Side-chain swaps in a nanobody against a Kutzneria secreted protein

Target, a secreted protein from Kutzneria: MNAPDTREPAVIVLLPVPDERLPSGPIWTFLDGHSDGVTVVSRPADRQVVLDARALATEGTQAVLRFTPRTTRAVAAALLAAADHIEQQETR

Starting nanobody, numbered sequentially: QVQLQESGGGLVQSGGSLRLSCAASRNNFSFYIMGWYRQAPGNQRELVASIIGGSRTNYVDSVKGRFTISRDIAENTVYLQMNSLNPEDTAVYYCKGFVYGDDEFEDYWGKGTQVTVSS

Here is the predicted structure of the unmutated complex.
Amino acid sequence: MNAPDTREPAVIVLLPVPDERLPSGPIWTFLDGHSDGVTVVSRPADRQVVLDARALATEGTQAVLRFTPRTTRAVAAALLAAADHIEQQETR
Amino acid sequence: QVQLQESGGGLVQSGGSLRLSCAASRNNFSFYIMGWYRQAPGNQRELVASIIGGSRTNYVDSVKGRFTISRDIAENTVYLQMNSLNPEDTAVYYCKGFVYGDDEFEDYWGKGTQVTVSS
């Protein structure tokens, strides 16, 4: 049997325009309020999305993750859910 | 192996201006993000300004309105225009480049250029 239906309402977001289109694929960068960043690269040839989280503000820590398209979609959904959860708390 | 080289540092009186330049040693090596950092004696090296691609800029609060980062893609050069300098801006200024190449993210640093602001 299917799991109970606990889906939240769908969220529609506009997809961002890439900062550049590299030979490997498009690339986006997002900065937080402390000039640290997440850079996302789509790599069709490898069937991977590459995510690089790094401190731009200081020399530092870097994490590079490589996801399948399926895992990428799951992470994106979790990010949307987390953002929505915060905003729901703010309206209570 | 690409190298970054800063120039344009020097001694300037408070209220003055300097323009820093940073050029890459190879022109066919395009950086995705470039930035300027500074390190005063006894401090950690810290971000001053960055530019993503050709146009998206970011500045730390202490330099907003006084410093401008810009880039000449054709010359493969990044600049930092520094106006209204004060003694707290005294530091070694470093250029940094960030690239996504053959399936790797790479950082490149320049050698630094001294900026000294006298009162």

All structures and changes in binding here are computed predictions, not measurements.

1. The first step applies G53L+Y100E+F105T to the starting binder, the initial reference. G53 grazes target E20, Y100 contacts target L22, V41 and R43, and F105 covers target T39, V41, V50, D52 and V64. Versus the reference, the variant is predicted to bind far worse. No reliable pose emerges, plausibly because two rings leave a largely nonpolar surface.

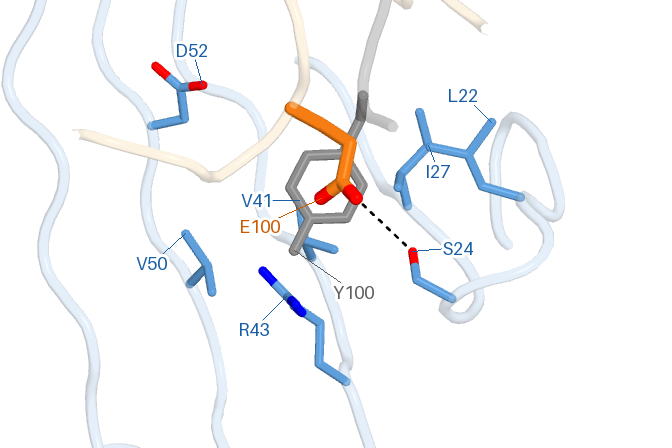
Y100E near target L22, V41 and R43, with the old side chain gray, the new one orange and target residues blue. Only one of the repeated predictions is pictured each time, with dashes for its possible hydrogen bonds; the text goes by what most predictions agree on, which may be fewer bonds.

2. D103F+D107F replaces two binder acids: D103 pairs with target R43 and R66 near the acidic D46, and D107 pairs with target R54. Binding holds about steady, per model, and the reference stays. F103 lies against target R43, D46, Q48, V50 and R66, while F107 makes no lasting contact. That packing, and a new bridge from binder D102 to target R43, may offset the lost pairs.

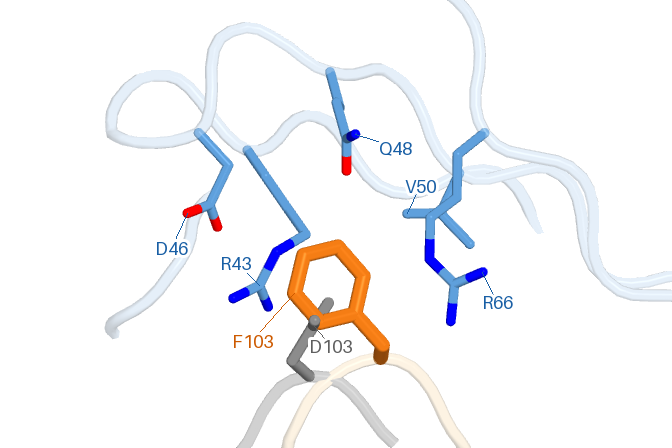
D103F among target R43, D46, Q48, V50 and R66.

3. Y32L+F98L+F105S changes three binder rings. Y32 hydrogen-bonds to target D19 and T29 and touches E20 and I27; F98 rests on target R54, and F105 covers the patch around target V41. The combination is a large predicted setback for binding. The binder cannot be placed with confidence, perhaps because smaller side chains underfill the interface.

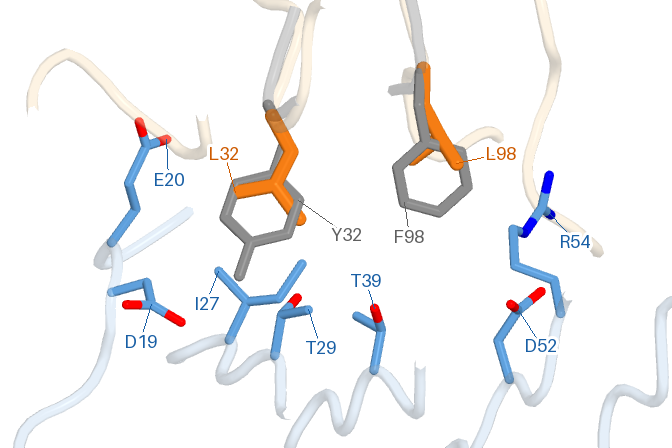
Y32L+F98L overlaid on the reference pose, near target D19, T29 and R54.

4. I33G+F98Y+Y100M alters the binder's contacts with target T29 (from I33), R54 (from F98) and L22, V41 and R43 (from Y100). Applied to the reference, it strongly disfavors modelled binding. No dependable pose results. Losing the Y100 ring may matter, but the swaps cannot be separated.

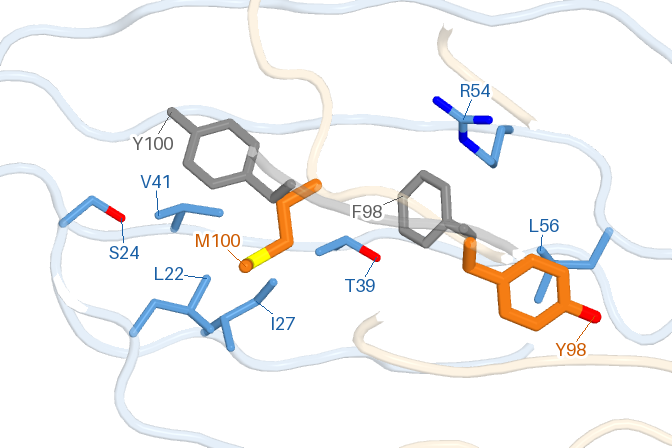
Y100M+F98Y overlaid on the reference pose, near target L22, V41 and R54.

5. In S55R+R56K+F98M, binder S55 has no steady partner, R56 binds target D19 and the T29 backbone, and F98 leans on target R54. Upon these swaps, the complex is predicted to form more readily, and the variant becomes the reference. K56 keeps both bonds and packs against target D19, which R55 brushes. M98 reaches target L56 as well as R54, so a flexible nonpolar chain may fit better here, though its share is unknown.

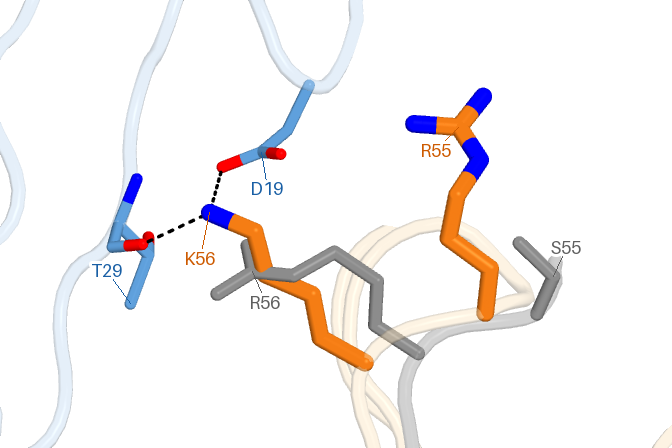
R56K+S55R beside target D19 and T29.

6. Next is S50N+K56N+G101E. Binder S50 skims target L31 and L56, K56 holds target D19 and T29, and G101 grazes target R43. The variant is expected to bind about as well as the reference and is not kept. N50 still skims, N56 loses the lysine's bonds, and E101 finds no partner. The salt bridge to target D19 therefore looks dispensable.

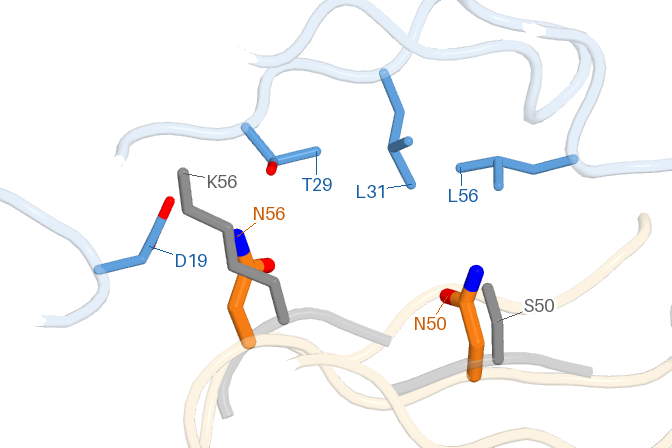
K56N+S50N with target D19, T29, L31 and L56.

7. Y32H+I52F changes binder Y32, which spans target D19, E20, I27 and T29, and binder I52, which sits on target T29 and L31. Binding drops sharply, per model. H32 hydrogen-bonds to target E20 and keeps I27 but releases D19 and T29, whereas F52 retains the isoleucine's partners. The smaller ring at 32 is a likely cause, although bulk at 52 may contribute.

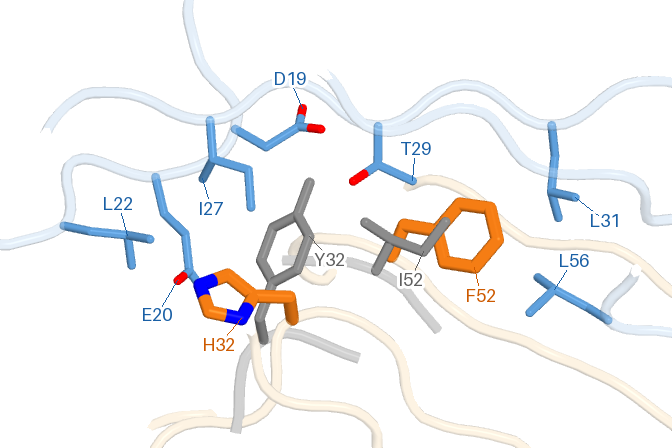
Y32H+I52F with target E20, I27, T29 and L31.

8. Y32T+Y100W+F105Q again changes binder Y32 at target T29, along with Y100 on target L22, I27 and V41, and F105 on target T39, D52 and R54. Introduced into this binder, it is a major setback for computed binding. The pose is unresolved. Two rings give way to polar chains, and a larger ring at 100 apparently cannot compensate.

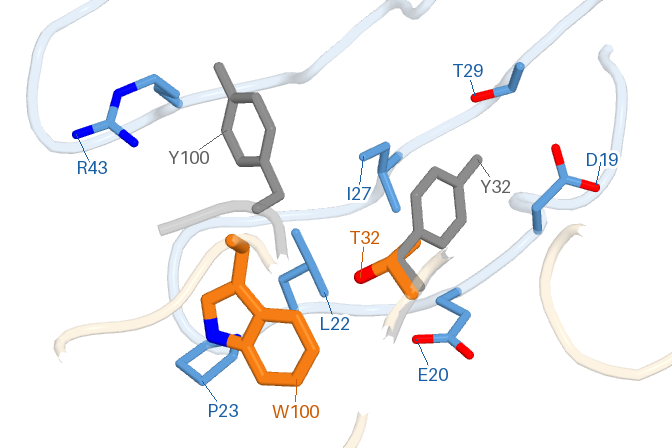
Y100W+Y32T overlaid on the reference pose, near target L22, I27, T29 and R43.

9. G101Y+F105Q replaces a binder glycine that just reaches target R43 and the ring lying on target T39, D52 and R54. The pair heavily disfavors predicted binding. No trustworthy pose appears, as with each earlier polar swap at 105. Lost packing is a plausible cause, though removing glycine could also restrict the CDR3 loop.

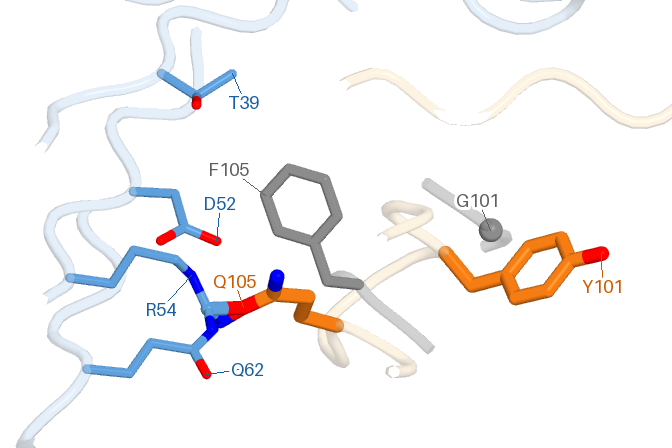
F105Q+G101Y with target T39, D52, R54 and Q62.

10. In I52D+Y100F+D103T, binder I52 touches target T29 and L31, Y100 touches target L22, I27 and V41, and D103 engages target R43 and R66. The modelled complex forms far less readily. Its geometry is uncertain, but placing an acid beside the nonpolar target L31 may be costly.

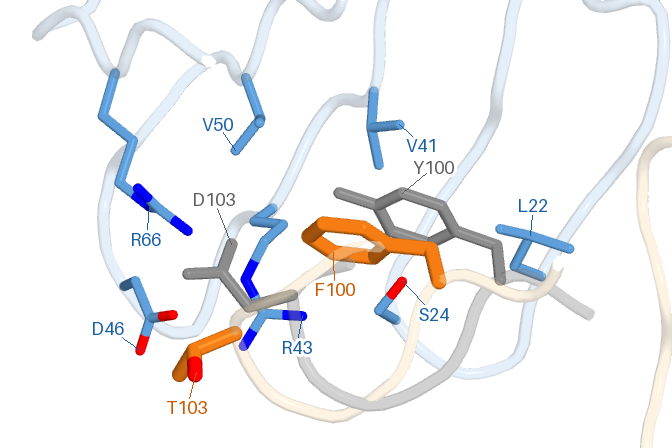
Y100F+D103T with target L22, V41, R43 and R66.

11. N58R+Y59R+D102F follows. Binder N58 touches target L31 and hydrogen-bonds to S35, Y59 has no steady contact, and D102 pairs with target R43. Versus the reference, the variant is predicted to bind worse. R58 keeps only target L31, and F102 holds target R43 through a backbone hydrogen bond. Losing two polar side-chain interactions may explain the decline.

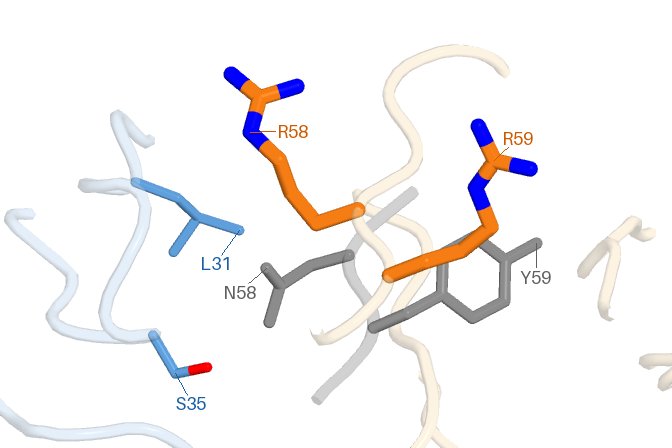
N58R+Y59R with target L31 and S35.

12. S30H+G53S enlarges binder S30, which has no steady partner, and G53, which grazes target E20. Binding rises, per model, and this becomes the reference. Both new side chains touch and hydrogen-bond to target E20, and S53 also bonds to the backbone of target D19. The gain probably comes from adding donors at this acidic edge without sacrificing existing contacts.

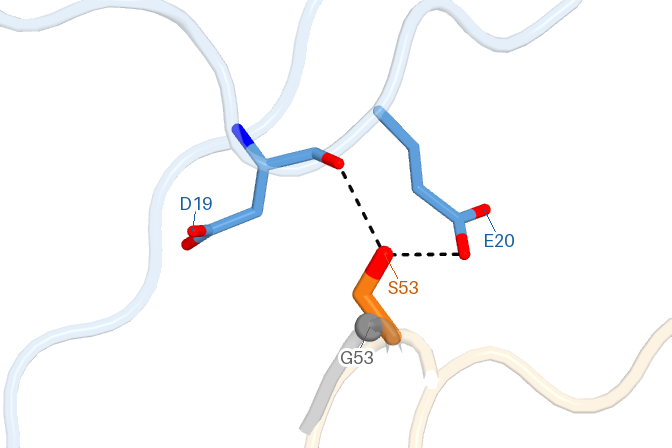
G53S beside target D19 and E20.

13. Y32K+Y100K+D103L replaces binder Y32, bonded to target D19 and T29; Y100, on target L22, I27 and V41; and D103, paired with target R66. It is a severe setback for predicted binding. No convincing pose remains. Lysines seem poor substitutes for broad rings on nonpolar side chains, even with acids nearby.

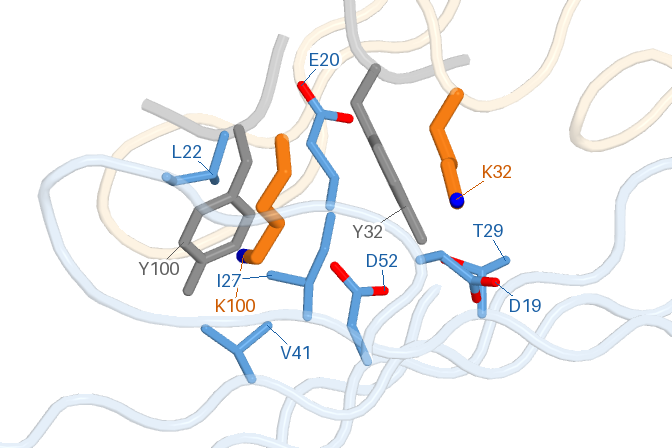
Y32K+Y100K with target D19, E20, L22, I27 and V41.

14. Y32F+I52L+D107E alters binder Y32 at target D19, E20, I27 and T29, I52 at target T29 and L31, and D107, now only brushing target R54. Applied to the reference, it strongly disfavors computed binding. F32 lies on target I27 and T39 without hydrogen bonds, L52 loses target L31, and E107 bridges to target R54. Binder K56, N58 and M98 also shed contacts, suggesting that a looser overall fit outweighs the bridge.

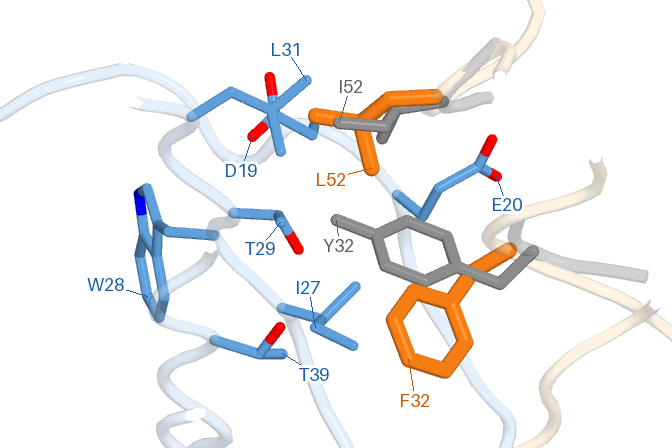
Y32F+I52L with target I27, T29, L31 and T39.

15. Y32V+F105I puts branched chains in place of the binder rings on target D19, E20, I27 and T29 (Y32) and T39, D52 and R54 (F105). The complex is predicted to form much less readily. V32 keeps only target T29, I105 loses target R54, and binder H30 and S53 lose their hydrogen bonds. Nonpolar character without a ring's reach appears insufficient.

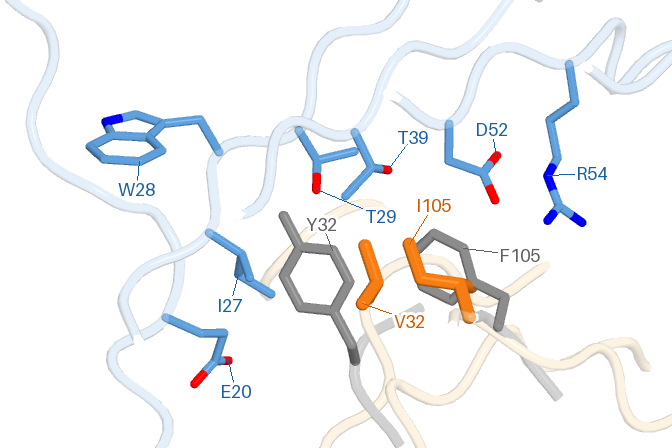
Y32V+F105I with target E20, T29, T39, D52 and R54.

16. In I33M+V99S+D103N, binder I33 and V99 have no steady contacts, while D103 pairs with target R66. The variant is predicted to bind better than the reference and replaces it. M33 reaches target L31 and L56, and S99 stays uninvolved. N103 trades the salt bridge for a hydrogen bond to target R43, keeping its backbone bond to R66. These contacts may outweigh binder Y32 drawing away from target D19 and E20.

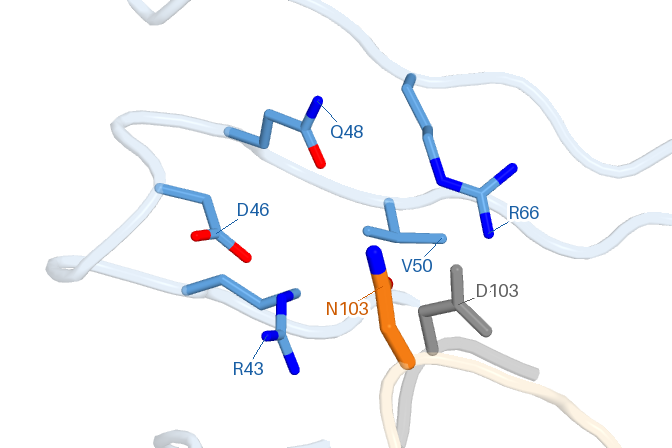
D103N among target R43, D46, Q48, V50 and R66.

17. N28D+F29V+N58H changes two binder residues without steady contacts, plus N58, which touches target L31 and hydrogen-bonds to S35. Binding is roughly unchanged, per model, and the reference stays. D28 and V29 remain unengaged, and H58 reproduces both contacts, probably because histidine can hydrogen-bond much as asparagine does.

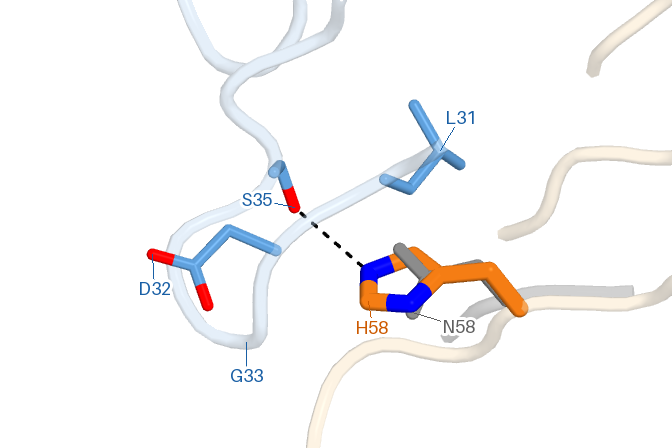
N58H beside target L31, D32, G33 and S35.

18. F29V+G54A+N58H swaps the unengaged binder F29 and G54, together with N58 at target L31 and S35. It is an essentially neutral change for predicted binding and is not kept. H58 again preserves both contacts, while V29 and A54 add none, so the interface seems little altered.

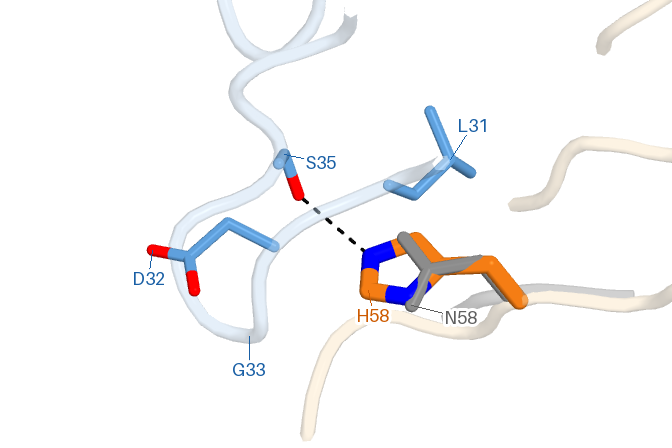
N58H with target L31, D32, G33 and S35.

The best design comes from step 16 and carries S30H+I33M+G53S+S55R+R56K+F98M+V99S+D103N. It is predicted to bind far better than the start, with moderate confidence in the modelled interface.

Final sequence: QVQLQESGGGLVQSGGSLRLSCAASRNNFHFYMMGWYRQAPGNQRELVASIISGRKTNYVDSVKGRFTISRDIAENTVYLQMNSLNPEDTAVYYCKGMSYGDNEFEDYWGKGTQVTVSS

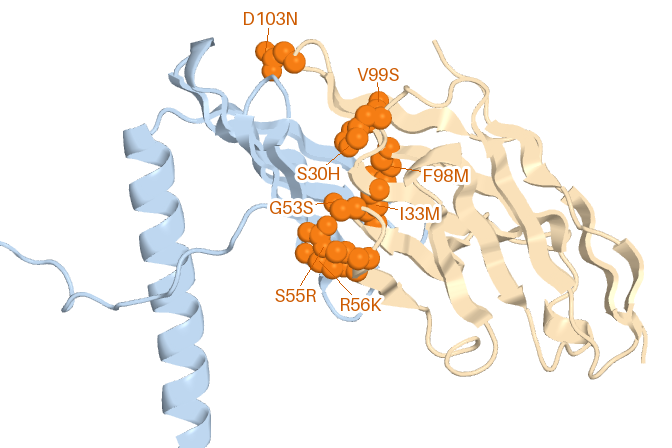
The final complex, with the target pale blue, the binder pale orange and side chains that differ from the start as orange spheres.

The predictions favor keeping three binder rings: Y32 on target I27 and T39, Y100 on target L22, V41 and R43, and F105 on target T39, V41, D52 and V64. Every variant altering one fares far worse, as does every variant altering binder I52, although no swap is tested alone. The binder's untested framework residues Y37, R45, L47 and W109 hold the target loop from L56 to E59.

Around this core, the predictions favor methionines at binder 33 and 98 reaching target L56, and hydrogen-bond donors at binder 30 and 53 facing target E20. Asparagine or histidine suits binder 58 beside target S35, and binder 103 needs no charge, with asparagine serving at target R43. They argue against trading the rings for small, polar or charged chains, against assuming that conservative swaps in the core are safe, and against counting on a salt bridge to make up for lost fit.